Mutations in a nanobody against a Treponema Hpt domain protein

The target, an Hpt domain protein from Treponema: MPRSILNTVSGLDMLSGDTELYETLVDSFFAENVNDKAHFASLAENATQDKGFVSFVHKTKGSAGQIGCEALYDAALALESVLRGKEAGNEAALTRVFFKIYDETFSALRQYRKRI

The starting binder, a 123-residue nanobody: ELQLVESGGGLVQAGGSLTVSCAASGFTISDVLMGWSRQAPGKERELVAAISSNGLKIYADTVKGRFTISRDNAKNTLYLQMNSLKPEDTAMYYCAADVPDPDDDDKRVRTYWGQGTQVTVSG

The two are predicted to dock like this:
Amino acid sequence: MPRSILNTVSGLDMLSGDTELYETLVDSFFAENVNDKAHFASLAENATQDKGFVSFVHKTKGSAGQIGCEALYDAALALESVLRGKEAGNEAALTRVFFKIYDETFSALRQYRKRI
Amino acid sequence: ELQLVESGGGLVQAGGSLTVSCAASGFTISDVLMGWSRQAPGKERELVAAISSNGLKIYADTVKGRFTISRDNAKNTLYLQMNSLKPEDTAMYYCAADVPDPDDDDKRVRTYWGQGTQVTVSG
Repeated sequence: MPRSILNTVSGLDMLSGDTELYETLVDSFFAENVNDKAHFASLAENATQDKGFVSFVHKTKGSAGQIGCEALYDAALALESVLRGKEAGNEAALTRVFFKIYDETFSALRQYRKRI
Repeated sequence: ELQLVESGGGLVQAGGSLTVSCAASGFTISDVLMGWSRQAPGKERELVAAISSNGLKIYADTVKGRFTISRDNAKNTLYLQMNSLKPEDTAMYYCAADVPDPDDDDKRVRTYWGQGTQVTVSG
């Protein structure tokens, strides 16, 4: 069953439905990620050769989980597992999937923020 | 298995300080949203503080400036330092974590709660 791009219900659970606090987490994710994502996306498949890439993927996984970006969480988990040698897999293909889902996720988050 | 064990609660005089701790096992606390909530008798549970995976700290207005959330990633332990305590801070304090459920086919994030530690602030 495909995981959602954005599940705001999951992201609000601990926060007791406080949308202002949830939006603070979302804004923090945007602020922390925009420069790193631009950098690693510009490297495309060569990103896997940069020592900072696995750390960026790991941080993205954590942030995605806490704000309900389920598909991005899964893509980041899969990619990280291969980059760290815990699973066999195609690093280049997983990197392409990761960036595709990343872009879809940030588009969904931007639309969520607009409707406020 | 996933466990959250709170400790450090107790009886403290108004104006005093207390630190409560939450030892986590079964997951890495720096990967997830961690938090403290409290419930006083006859009241709903309310969020007190949270710390995000990237270290953003969030506080309820009622505790801002008095409480500090922190974590020790090497010990996998979450802390809440409570200063300038008031009788209205008396509550059961619960540690919480938003962790992907390993038994869920969809791996949906669930909020896991500890058993709580009692903080009583007397007069």

The site was mostly helical. Binder L33 lay against target M14, L25 and Q66, while binder A96 and D98 also met M14. Binder L47, L56 and I58 together covered target L15, L21, T24 and L25. Hydrogen bonds ran from binder D31, S53 and T111 to target H58, Q66 and D13 respectively, and CDR3 also reached target R3, G65, E70 and Y73.

All structures and binding effects here were predicted by computation, and none was measured. Each candidate was built on and compared with the reference, meaning the best design up to that point. Mutated positions are always the binder's, numbered sequentially along the chain rather than by an antibody scheme.

The first candidate combined G to L at position 35 in CDR1 with S to E at position 53 in CDR2. Binding-wise, it was predicted to be severely impaired. G35 had only grazed target M14, and S53 had hydrogen-bonded to target Q66. The variant could not be placed reliably on the target. Crowding by either larger side chain was plausible, but their effects could not be separated.

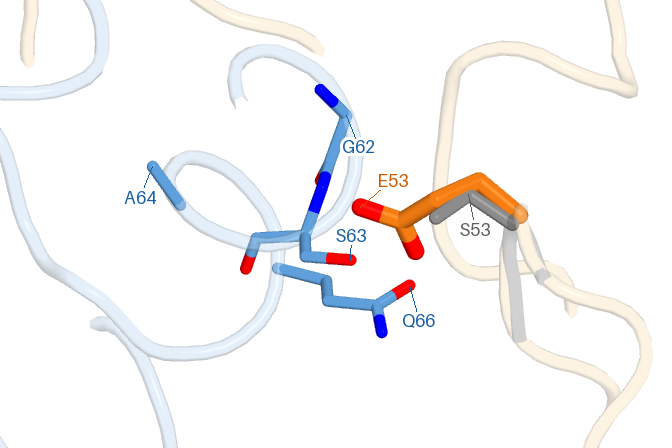
S to E at position 53, overlaid on the reference pose, with the old side chain gray, the new one orange and target G62, S63, A64 and Q66 blue. Throughout, dashed lines are the polar contacts of just the one model drawn; the text goes by what most predictions agree on, which may be fewer bonds.

Next came A to I at position 97 in CDR3. Its predicted affinity, set against the reference, came out behind. Alanine had made marginal contact with target M14, and isoleucine left no dependable bound structure. The bulkier, branched side chain may not have fitted at the base of the loop.

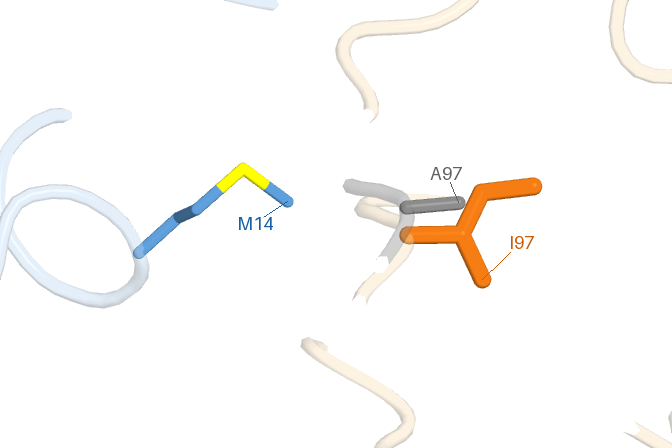
A to I at position 97, beside target M14.

Two CDR2 mutations followed, S to T at position 53 and I to L at position 58. For this variant, the modelled affinity improved greatly. T53 kept the backbone hydrogen bond to target Q66, gave up serine's other bond to it, and settled against target G62. L58 retained target L21 and L25 and added T24. Framework L47 also gained a backbone hydrogen bond to target S16. Closer packing seemed the likely benefit, though this candidate could not apportion the credit. Both mutations entered the reference.

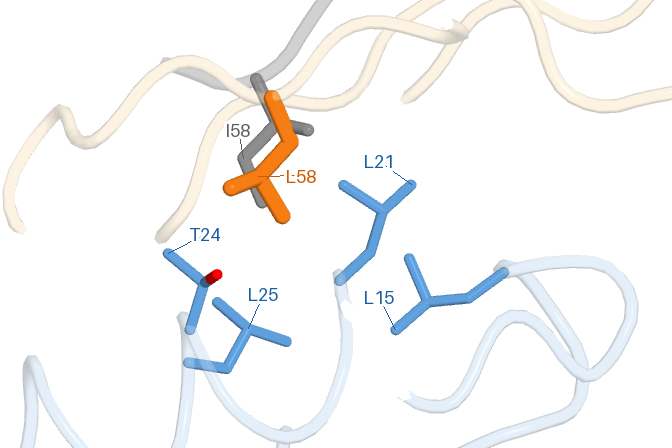
I to L at position 58, among target L15, L21, T24 and L25.

Also in CDR2, A to H at position 50 was paired with N to H at position 54. Together, these changes sharply decreased the binder's computed affinity. A50 had lightly touched target L15, while N54 had hydrogen-bonded to target S28 and rested on E32. No trustworthy complex emerged for the variant. An imidazole ring may have been too large at one position or both.

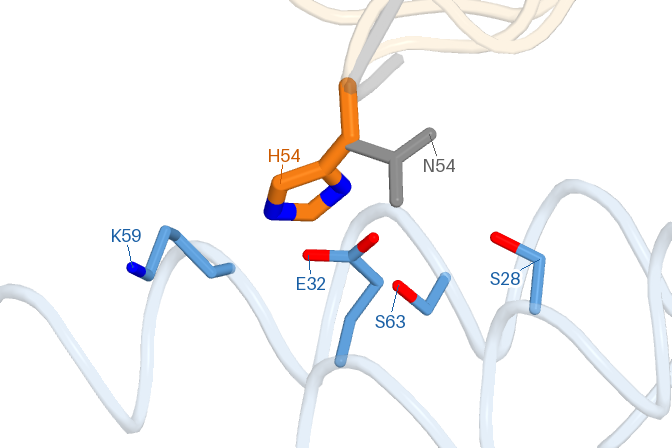
N to H at position 54, overlaid on the reference pose near target S28, E32, K59 and S63.

The next candidate carried T to L at position 111 in CDR3. In predicted binding, it was improved. Threonine's hydrogen bond to target D13 gave way to leucine packing against both D13 and M14. Covering the nonpolar methionine was apparently worth more than a hydrogen bond for which water could compete. L111 was carried forward.

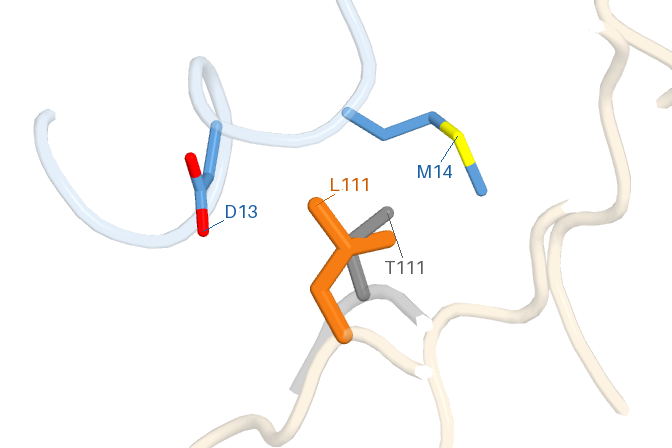
T to L at position 111, with target D13 and M14.

P to A at position 100 was then combined with R to Y at position 110, both in CDR3. Set against the reference, the pair fell behind in expected affinity. P100 had rested on target Y73, which alanine only brushed. Binder V109 picked up contact with Y73, and binder A96 lost target M14. Neither residue at position 110 engaged the target steadily, so the contacts did not show which mutation was responsible.

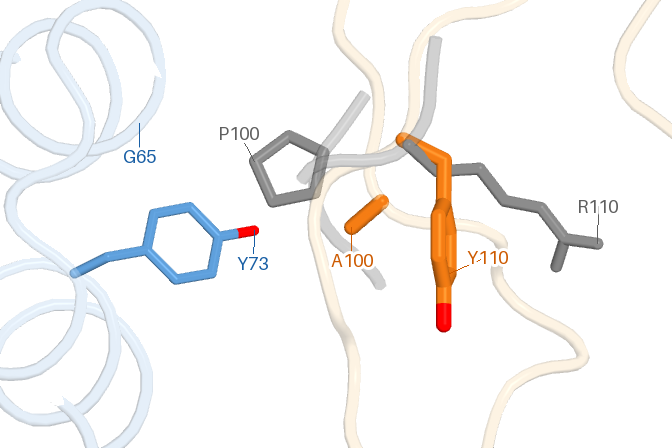
P to A at position 100 and R to Y at position 110, with target G65 and Y73.

For R to Y at position 108 in CDR3, the predicted affinity declined. R108 had formed a salt bridge with target E70 in the starting design, but in this reference it merely skimmed target R3. Tyrosine lay against target R3, E70 and Y73. The broader contact brought no benefit and left the decline unexplained.

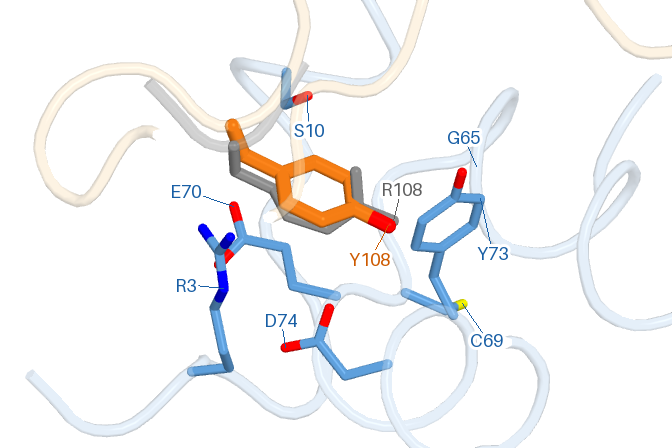
R to Y at position 108, with nearby target residues including R3, E70 and Y73.

R to Y at position 108 appeared again, now with P to W at position 100. The double change decreased the binder's modelled affinity for the target. Tryptophan leaned on target Y73 as proline had, and Y108 packed only against target R3. The large indole ring thus reached no new partner and did not rescue the tyrosine variant.

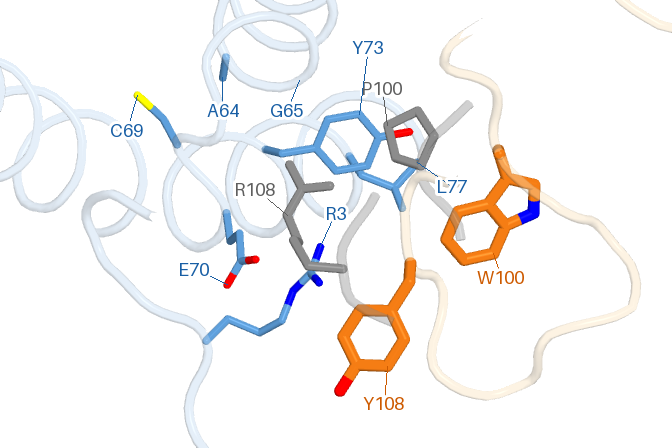
R to Y at position 108 and P to W at position 100, around target R3, E70, Y73 and L77.

L to I at position 58 restored the starting residue there. Binding-wise, the variant was computed to be heavily impaired. Isoleucine still met target L21 and L25 but lost T24, and binder A96 came off target M14. This isolated position 58 as important in its own right. Because the two side chains are isomers, the result pointed to shape: leucine branches farther from the backbone, which probably suited this helix face.

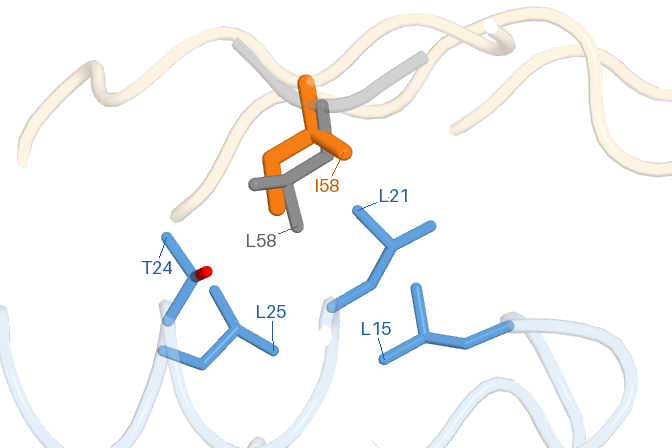
L to I at position 58, among target L15, L21, T24 and L25.

P to A at position 100 was then tried alone. Its predicted affinity came out ahead of the reference. Alanine again made only glancing contact with target Y73 while binder V109 gained packing on that ring, and this time binder A96 kept target M14. Removing proline's constraint may have let the loop settle better. The comparison also implicated Y110 in the earlier pair's decline, presumably through an indirect effect. A100 joined the reference.

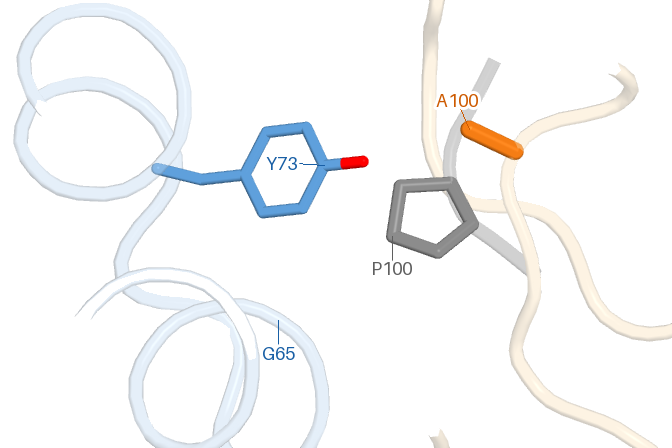
P to A at position 100, with target G65 and Y73.

S to I at position 52 in CDR2 came with K to N at position 107 in CDR3. For this variant, the computed affinity declined steeply. S52 had sat at the fringe of target L25 and Q66. Isoleucine pressed onto L25, while binder L58 lost both target L21 and L25. Position 107 contacted target L77 with either side chain. I52 may have displaced L58, although neither mutation was tested alone.

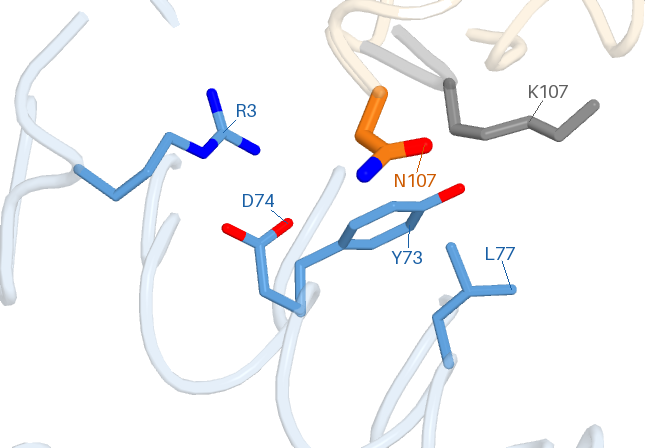
K to N at position 107, near target R3, Y73, D74 and L77.

Within the binder, R to E at position 108 decreased the predicted affinity. In the current reference, R108 lay against target R3 despite their shared positive charge. Glutamate offered the opposite charge yet scarcely reached R3. Charge alone therefore did not account for the result, and since tyrosine had also fared worse with more contact, the preference for arginine remained unclear.

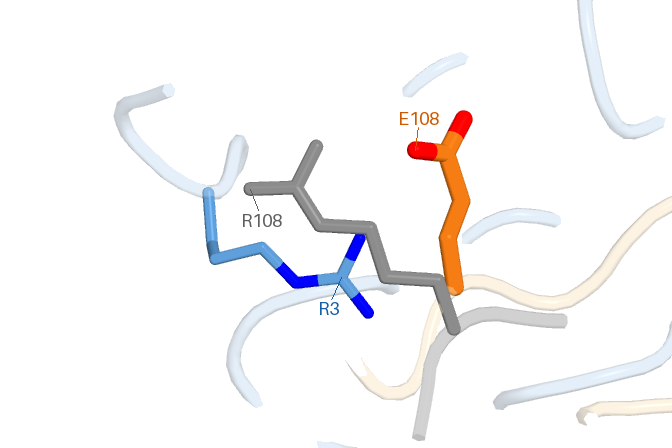
R to E at position 108, beside target R3.

With G to Y at position 35, modelled binding was severely impaired. Glycine had sat just within reach of target M14, and the tyrosine variant had no credible placement. Both candidates that enlarged this position had now behaved alike, suggesting that there was little room for a bulky side chain.

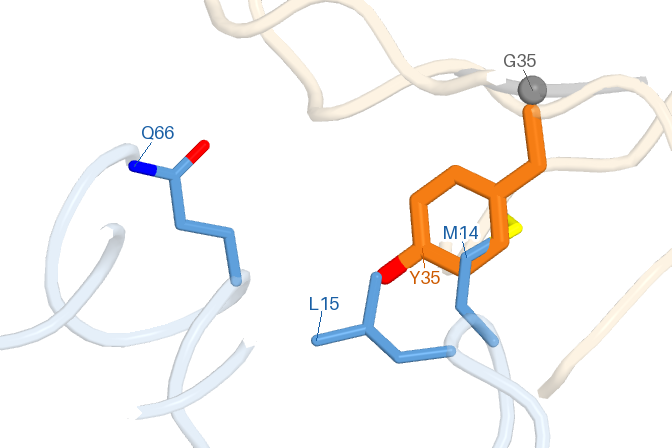
G to Y at position 35, overlaid on the reference pose near target M14, L15 and Q66.

V to S at position 109 in CDR3 followed. Its expected affinity trailed that of the reference. Valine had covered target Y73, whereas serine made no lasting target contact. Binder A100 moved against Y73, but binder D98 lost target M14 and binder K107 lost target L77. A small polar residue seemed unable to hold the loop in place as valine had.

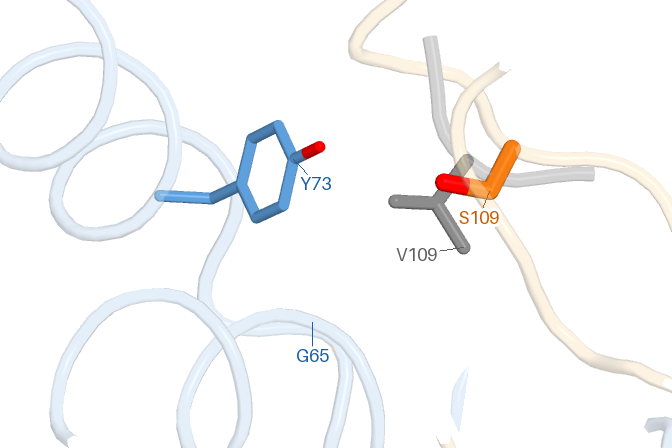
V to S at position 109, with target G65 and Y73.

For N to G at position 54, the predicted affinity held about steady. The hydrogen bond to target S28 disappeared, and contact with target E32 became slight. Those interactions apparently contributed little net benefit, or glycine's flexibility offset their loss. Losing them was thus an unlikely explanation for the earlier double histidine result. The reference kept N54.

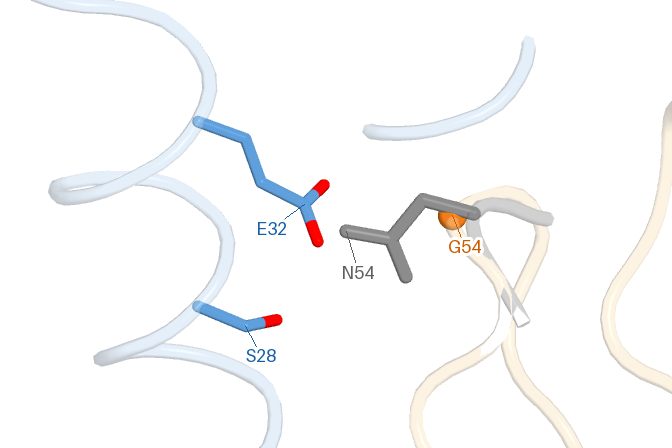
N to G at position 54, with target S28 and E32.

V to L at position 109 did not appreciably alter the binder's computed affinity. Leucine maintained contact with target Y73 and added G65, while binder D98 lost target M14. Read alongside the serine variant, this suggested that nonpolar character mattered more here than exact size. The reference kept V109.

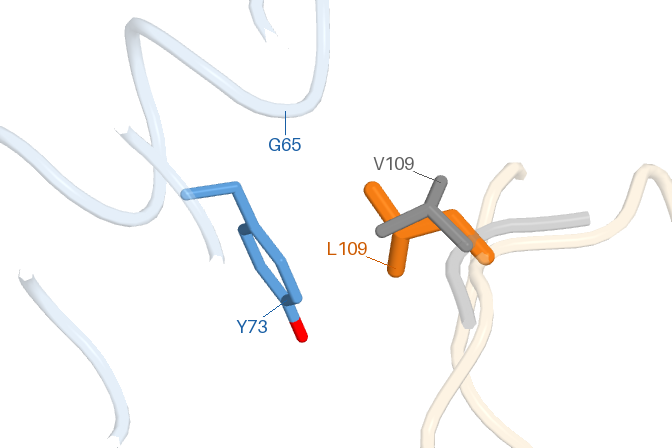
V to L at position 109, with target G65 and Y73.

The best design overall carried S to T at position 53, I to L at position 58, P to A at position 100 and T to L at position 111. It was predicted to bind far better than the start, and its interface was modelled with confidence.

Its sequence: ELQLVESGGGLVQAGGSLTVSCAASGFTISDVLMGWSRQAPGKERELVAAISTNGLKLYADTVKGRFTISRDNAKNTLYLQMNSLKPEDTAMYYCAADVADPDDDDKRVRLYWGQGTQVTVSG

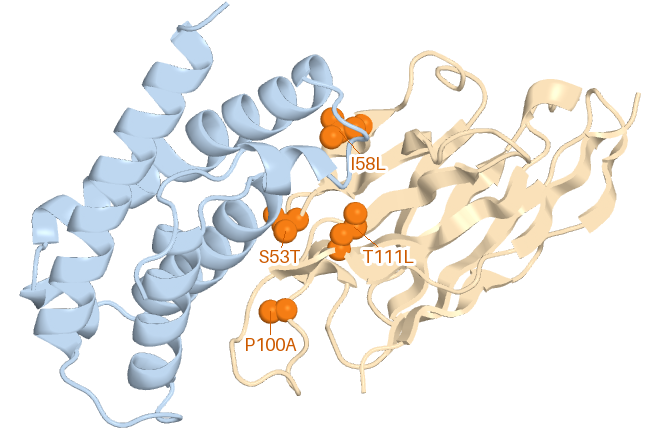
The whole final complex, with the target pale blue, the binder pale orange and the side chains that differ from the start as orange spheres.

Against this target, the predictions favored well-fitted aliphatic side chains at three places. Binder position 58 did best with leucine across target L21, T24 and L25, where even isoleucine was far worse. Position 111 preferred leucine on target D13 and M14 to a hydrogen-bonding threonine. Position 109 accepted valine or leucine against target Y73, a contact that appeared when alanine replaced proline at position 100.

Around these, binder L33, A96 and D98 enclosed target M14, binder L47 met target L15 and S16, and binder D31 bonded to target H58, though none of these was mutated. Threonine at position 53 fitted against target G62 and Q66, but its own contribution was never isolated. Position 54 tolerated glycine, and position 108 favored arginine over tyrosine or glutamate.

The predictions argued against bulk at binder positions 35 and 97, serine at 109 and tyrosine at 110. Larger residues at positions 50 and 52, glutamate at 53 and histidine at 54 were suspect too, on the weaker evidence of paired mutations. Overall, they favored keeping the small residues near target M14 small and refining the shape of nonpolar contacts, since added contact alone did not reliably improve predicted binding.